# Substitutions in a minibinder against a MoaD/ThiS family protein

The target was a MoaD/ThiS family protein from Halobacteria, possibly a single domain of the full protein. Its binding site spanned a face of β-strands, a short helical segment, neighbouring loops and the C-terminal tail. All structures and binding outcomes described here were computed, not measured.

Target sequence: MEIQVYGQLRSVTGGKMVTLSPAEHTVRGVVTALRESYPKIDAHLIDCEGALRPSVRVVVNGEKATMDTDCPADADVKLFPAMQGG

Starting design, a 91-residue minibinder: SEPWVDFVVGGKLVTVRAKEAERAERDGNTLIVYLKSGNILRLTMTPDDLRRSLSRIFRVSEEELLKYEIDDIAQELFIMLELVIKEAAQQ

In silico complex, binder last:
Amino acid sequence: MEIQVYGQLRSVTGGKMVTLSPAEHTVRGVVTALRESYPKIDAHLIDCEGALRPSVRVVVNGEKATMDTDCPADADVKLFPAMQGG
Amino acid sequence: SEPWVDFVVGGKLVTVRAKEAERAERDGNTLIVYLKSGNILRLTMTPDDLRRSLSRIFRVSEEELLKYEIDDIAQELFIMLELVIKEAAQQ
């Protein structure tokens, strides 16, 4: 499946579009696959306790998602890092 | 703690406060923000304005953004603005 990454995440992935093969069709599965393919992305996604940073936003088919949200292979997934401003 | 976003427009910072916005549209390099007051902000940005705006928001160097199409940068700013407006409306 393909996802879109935003901001400084693109410096880690080398591009806006990222192709992944998640083991499960959830946001958690997508995040796991992303971290396996791009280990340096953890600096932007993961807090010191190993959890997804609250400032990171995952949007699935236009709706803000949680780690348990379904992500079928054709889902429109956008991943946003922490943003400057409010 | 009021959410807000700064855009560079004509080389100057223009602040959009998310709770004051109702919705946004994009027309090329212009973001159109419909405020709850009934006023309309037209954020017409040059290519440099777009790069500086995105660079400030996401901490990506302007030099790295030179390799991106301007339309992609404008769309990314629009998607981010829509996300922030939607989040402010859910509280």

In the starting model, the binder's third helix lay across target Y6, R57 and F80, with salt bridges at either end of this patch. Binder I57, F58 and M80 gathered around target M83, while binder W4 paired with the backbone of the tail at G86. Each candidate carried one substitution in the binder and was compared with the best design so far.

## Candidate 1: Y68→W

With Y68→W, predicted affinity for the target increased. Both residues packed against target R10 from a binder loop, but with tryptophan present, binder D72 gained a salt bridge to R10 and binder F58 a backbone hydrogen bond to target Q8. The broader ring may have held the arginine where other partners could reach it. The substitution was carried forward.

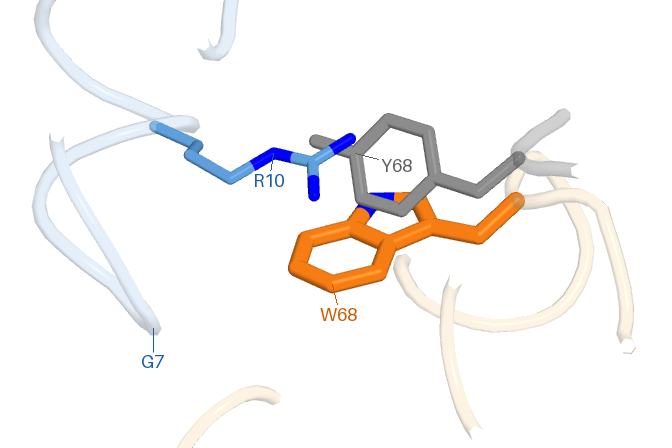
Y68→W beside target G7 and R10, with the old side chain in gray, the new one in orange and target residues in blue. The close-ups each come from a single predicted structure, whose polar contacts are dashed; some don't hold up in repeat predictions, and the text doesn't count them.

## Candidate 2: L54→Y

Adding L54→Y was expected to make binding much tighter. Leucine, in the binder's first helix, had no lasting contact with the target, whereas tyrosine lay against target G7 and hydrogen-bonded to its backbone. Glycine leaves the main chain accessible, which probably suited a long, hydroxyl-tipped ring.

Binder D72 also gained a salt bridge to target K16, the backbone hydrogen bond to target Q8 passed from binder F58 to R59, and binder E76 lost its hydrogen bond to target G7. Y54 was retained alongside W68.

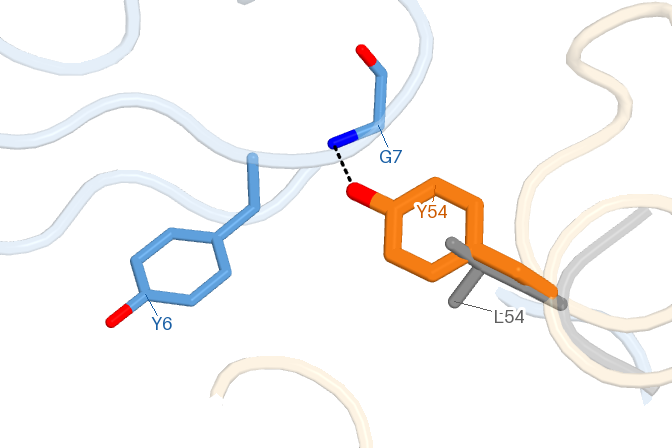
L54→Y with target Y6 and G7.

## Candidate 3: D6→T

D6→T made little difference to modelled binding. Neither side chain engaged the target consistently from this position in the binder's first strand, so removing the charge apparently cost nothing at the interface. D6 was kept.

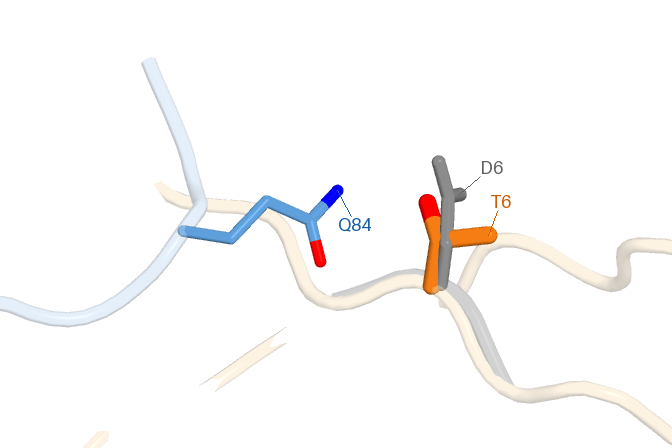
D6→T shown with target Q84.

## Candidate 4: E87→A

In the E87→A variant, interaction with the target was predicted to be strongly disfavoured. Glutamate near the end of the third helix had formed salt bridges with target R57 and K64, while alanine only grazed R57. Binder L83 also moved its packing from target R57 to V59. The loss of a negative partner for two basic residues was the likely cause, and E87 stayed.

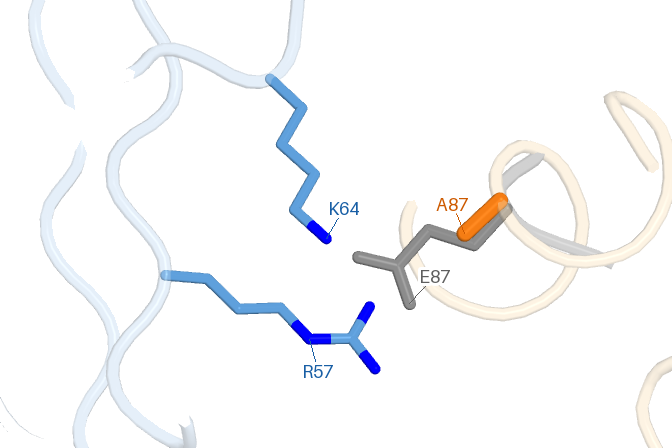
E87→A with target R57 and K64.

## Candidate 5: E76→I

For E76→I, the computed effect on binding was highly unfavourable. Glutamate in the third helix had rested against target Y6 and formed a salt bridge with target R10. Isoleucine packed against target Y6 and F80 but could not pair with the charge.

The binder also shifted: its W4 lost packing against target G85 and G86, and its Y54 hydrogen bond moved from the backbone of target G7 to that of P81. The added nonpolar contact apparently could not offset these changes, and the substitution was dropped.

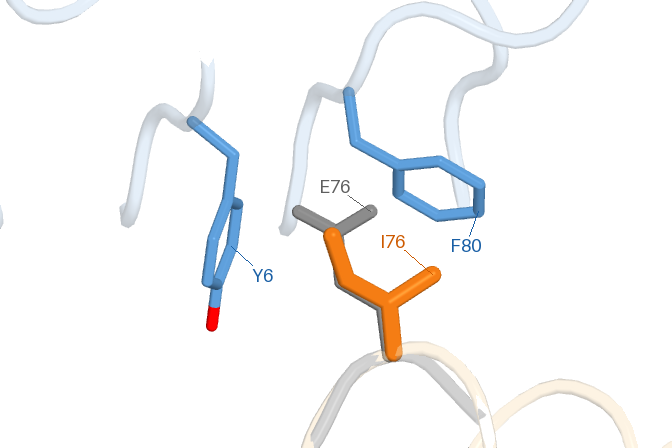
E76→I with target Y6 and F80, the old binder superimposed on the new pose.

## Candidate 6: F58→W

With F58→W, predicted affinity stayed about level. Phenylalanine in the first helix touched target G7, P81 and M83. Tryptophan kept these contacts and added target Y6 and F80, while binder V84 gained packing against target M83. The site seemed to have room for a larger ring without rewarding it, and F58 remained.

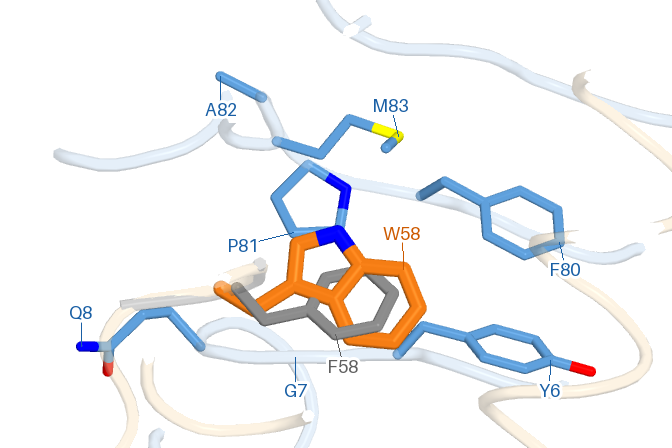
F58→W among target Y6, G7, F80, P81 and M83.

## Candidate 7: W68→Q

Introducing W68→Q was expected to weaken binding. Glutamine replaced the packing against target R10 with a hydrogen bond. Binder D72 lost its salt bridge to R10 and its packing against target K16, although binder F58 and R59 gained contacts elsewhere. A flexible amide probably supported the arginine less well than a flat indole ring. W68 was kept.

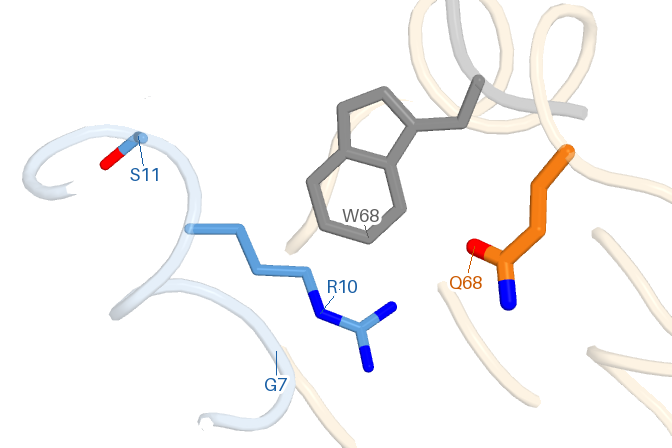
W68→Q with target G7, R10 and S11.

## Candidate 8: D72→S

D72→S left modelled binding essentially unchanged. Aspartate in the third helix had formed salt bridges with target R10 and K16. Serine hydrogen-bonded to R10, and binder E76 picked up a salt bridge to K16. Both basic residues thus still had polar partners, which may explain the tolerance. The best design so far kept D72.

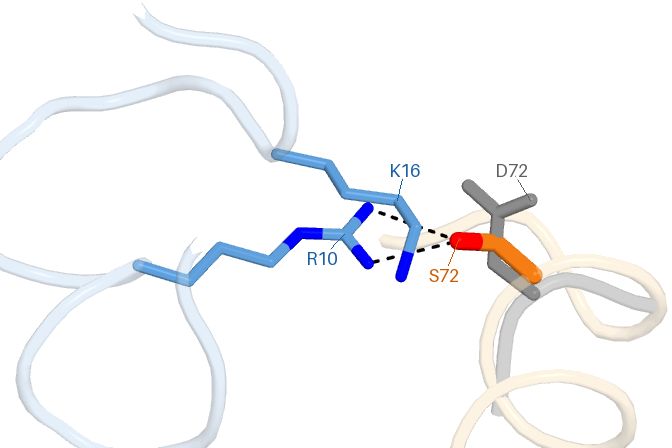
D72→S with target R10 and K16.

## Candidate 9: W68→Y

In the W68→Y variant, the interaction was predicted to be strongly disfavoured. The restored tyrosine still lay against target R10, but binder D72 lost its salt bridge to that residue, and binder I79 lost contact with target Y6. New packing by binder F58 and L83 evidently did not compensate. The result agreed in direction with candidate 1, now with Y54 present, and tryptophan stayed.

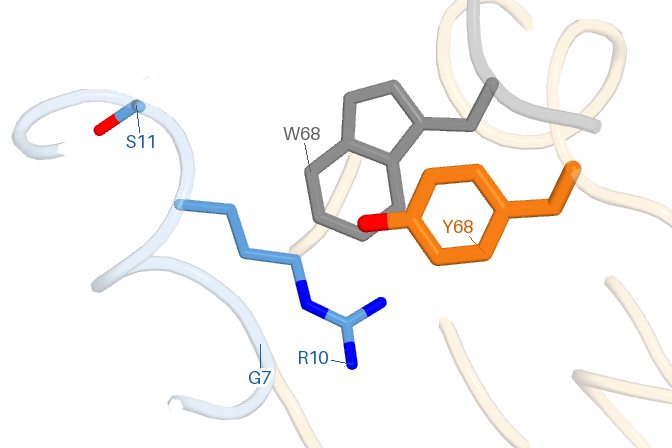
W68→Y with target G7, R10 and S11.

## Candidate 10: E76→M

For E76→M, the binding prediction was highly unfavourable. The binder could not be placed reliably on the target, so no contacts could be assigned to methionine. Like isoleucine, it lacks the charge that paired glutamate with target R10, a plausible but unconfirmed reason for both outcomes. E76 was retained.

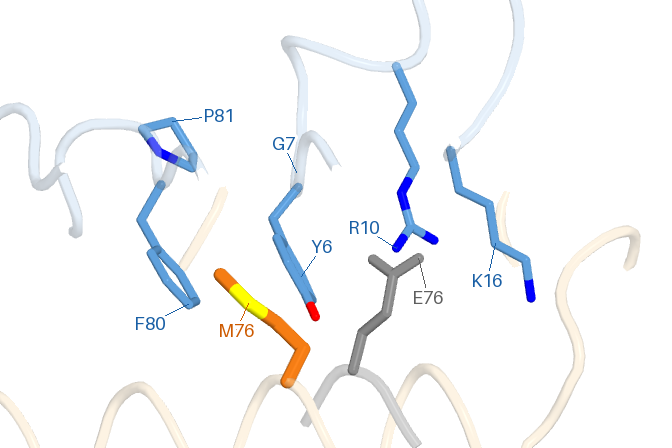
E76→M with target Y6, G7, R10, K16, F80 and P81.

## Candidate 11: W68→E

With W68→E, predicted affinity fell. Glutamate gave up the packing against target R10 and formed a salt bridge with target K16. Binder Y54 gained a hydrogen bond to R10, but binder D72 again lost its salt bridge there, as it had with every replacement of W68. These shared losses did not explain why tyrosine had fared worse than glutamine or glutamate. The substitution was not adopted.

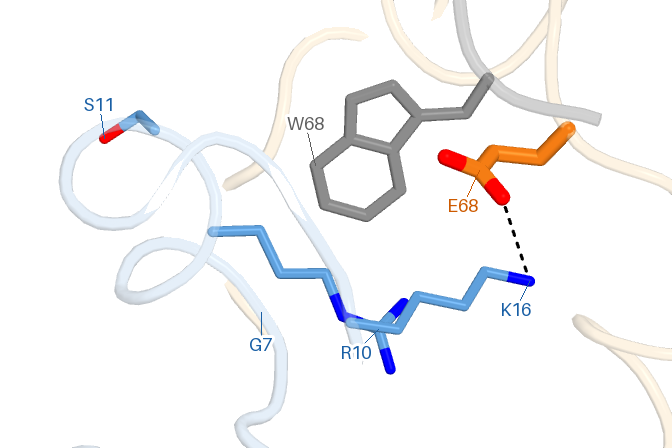
W68→E with target G7, R10, S11 and K16.

## Candidate 12: D72→G

Introducing D72→G was expected to loosen binding. Glycine made no persistent contact with the target, and the salt bridges from this position to target R10 and K16 disappeared. Unlike serine, it offered no side-chain hydrogen bond in their place, and it may also have destabilised the helix. D72 remained.

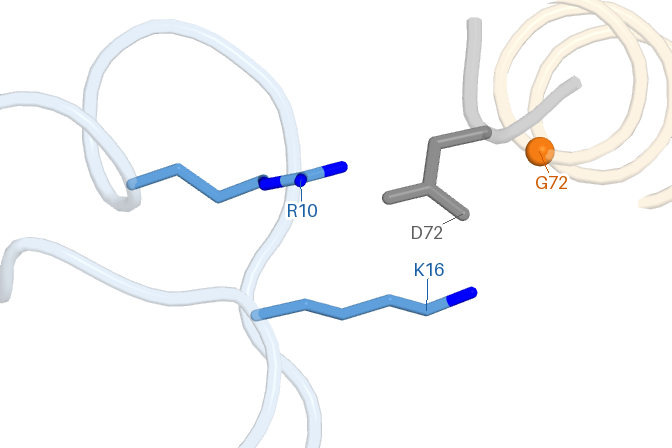
D72→G with target R10 and K16.

## Candidate 13: K86→H

K86→H made modelled binding neither stronger nor weaker. Lysine in the third helix had hydrogen-bonded to the backbone of target G62 and formed a salt bridge with target E63, whereas histidine only brushed them. Such pairs can contribute little when exposed to water, which may have applied here. The substitution was not carried forward.

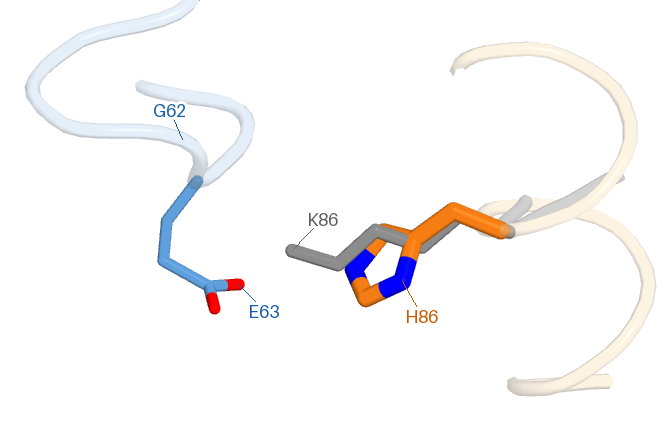
K86→H with target G62 and E63.

## Candidate 14: E2→P

In the E2→P variant, the interaction was predicted to be largely unaffected. Glutamate in the binder's N-terminal loop had scarcely reached target G86. Proline settled against target M83 and G85, but binder W4 lost its own packing against G85. The gain and loss may have cancelled, and E2 was kept.

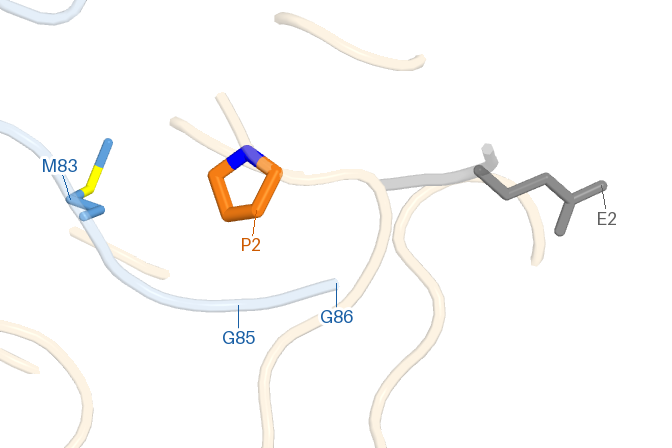
E2→P with target M83, G85 and G86, the old binder superimposed on the new pose.

## Candidate 15: E64→H

For E64→H, the computed effect on binding was strongly adverse. Glutamate in the second helix had both touched and hydrogen-bonded to target S11, while histidine held no stable contact. A carboxylate is a good acceptor for a serine hydroxyl, and the ring may have been unable to match its geometry. This local loss did not obviously account for so large an effect. E64 stayed.

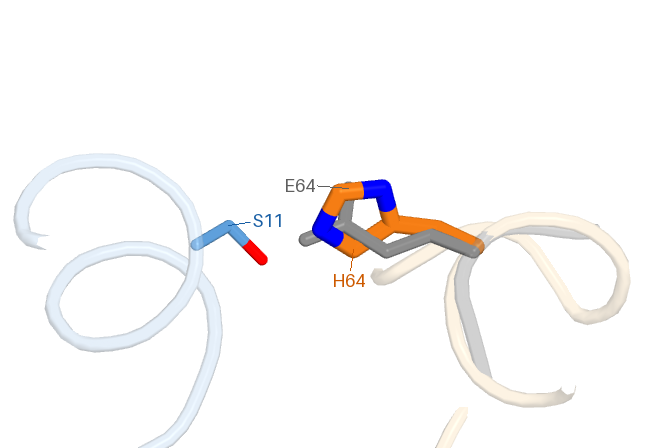
E64→H with target S11.

## Candidate 16: I79→D

With I79→D, predicted affinity rose. Isoleucine in the third helix had packed against target Y6, K78 and F80. Aspartate kept contact with both aromatic residues and added a hydrogen bond to Y6, while the K78 contact was lost and no salt bridge replaced it. The benefit probably came from giving the tyrosine hydroxyl a polar partner. D79 joined Y54 and W68 in the best design so far.

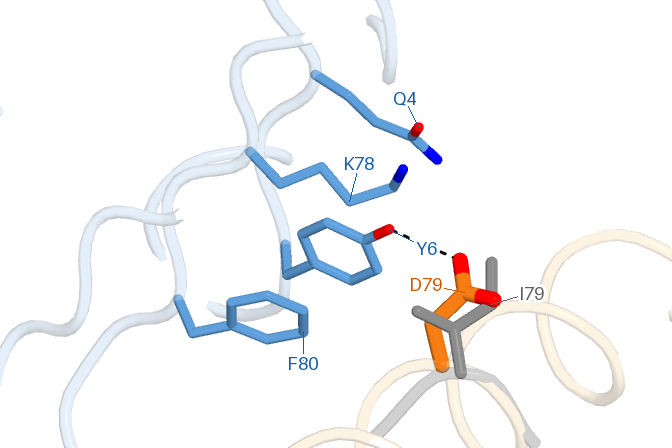
I79→D with target Q4, Y6, K78 and F80.

## Candidate 17: D6→T

Adding D6→T to the design that now carried D79 was expected to leave binding much the same. As in candidate 3, neither aspartate nor threonine maintained a contact with the target, and D6 was retained.

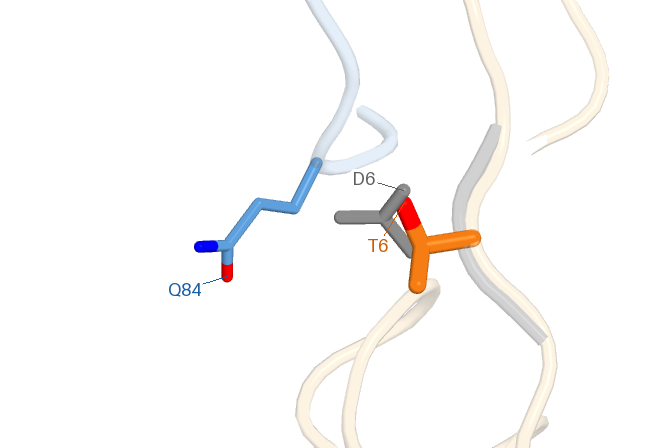
D6→T shown with target Q84.

## Candidate 18: P3→Q

P3→Q had no appreciable effect on modelled binding. Proline in the N-terminal loop only skimmed target G86, and glutamine made similarly marginal contact with target R57 and G86. The position seemed too peripheral for the change to matter, and P3 remained.

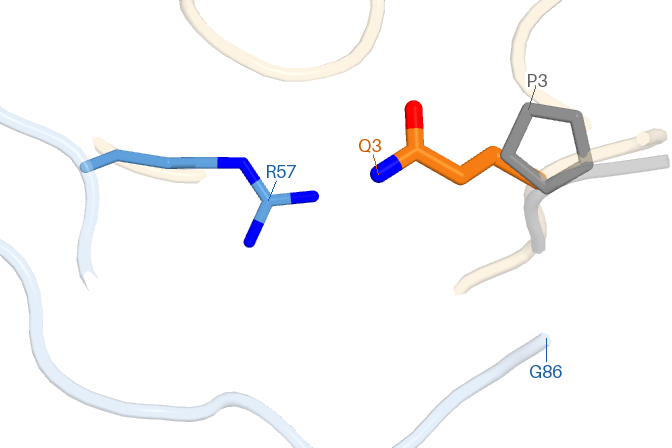
P3→Q with target R57 and G86.

## Final design: L54→Y, Y68→W and I79→D

Candidate 16 was the best design overall. It was predicted to bind far better than the starting design, and its interface was modelled with confidence.

Final sequence: SEPWVDFVVGGKLVTVRAKEAERAERDGNTLIVYLKSGNILRLTMTPDDLRRSYSRIFRVSEEELLKWEIDDIAQELFDMLELVIKEAAQQ

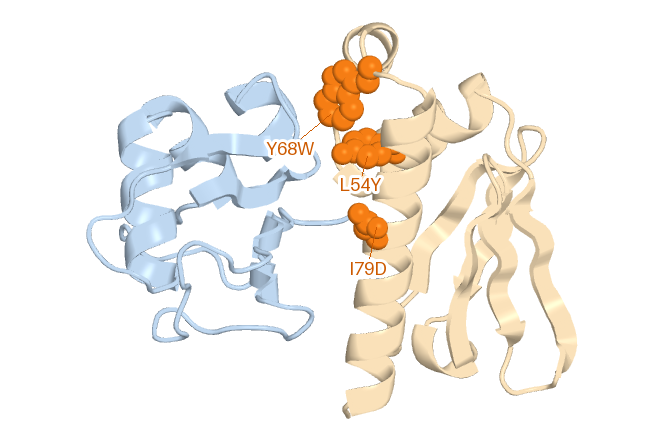
The final complex, with the target in pale blue, the binder in pale orange and the side chains that differ from the start as orange spheres.

## What the predictions favoured

Much of the predicted interface depended on target Y6, G7 and R10. The predictions favoured a tyrosine at binder position 54 to reach the G7 backbone, a tryptophan at 68 to lie against R10, and an aspartate at 79 to hydrogen-bond with Y6. They also favoured glutamates at binder positions 76, facing target R10, and 87, facing target R57 and K64. Binder position 72 called for a polar partner for R10, with aspartate and serine serving about equally. Glutamate was strongly preferred to histidine at binder position 64, although its contact with target S11 was not evident in the final model.

Binder I57, F58, M80 and L83 supplied nonpolar packing around target F80, P81 and M83, and binder W4 held the tail. Of these, only position 58 was varied, and it accepted either aromatic residue tested. The substitutions at binder positions 2, 3, 6 and 86 made little difference. The predictions argued against nonpolar replacements for the glutamates at 76 and 87, glycine at 72, and smaller side chains at 68, even where these made new contacts.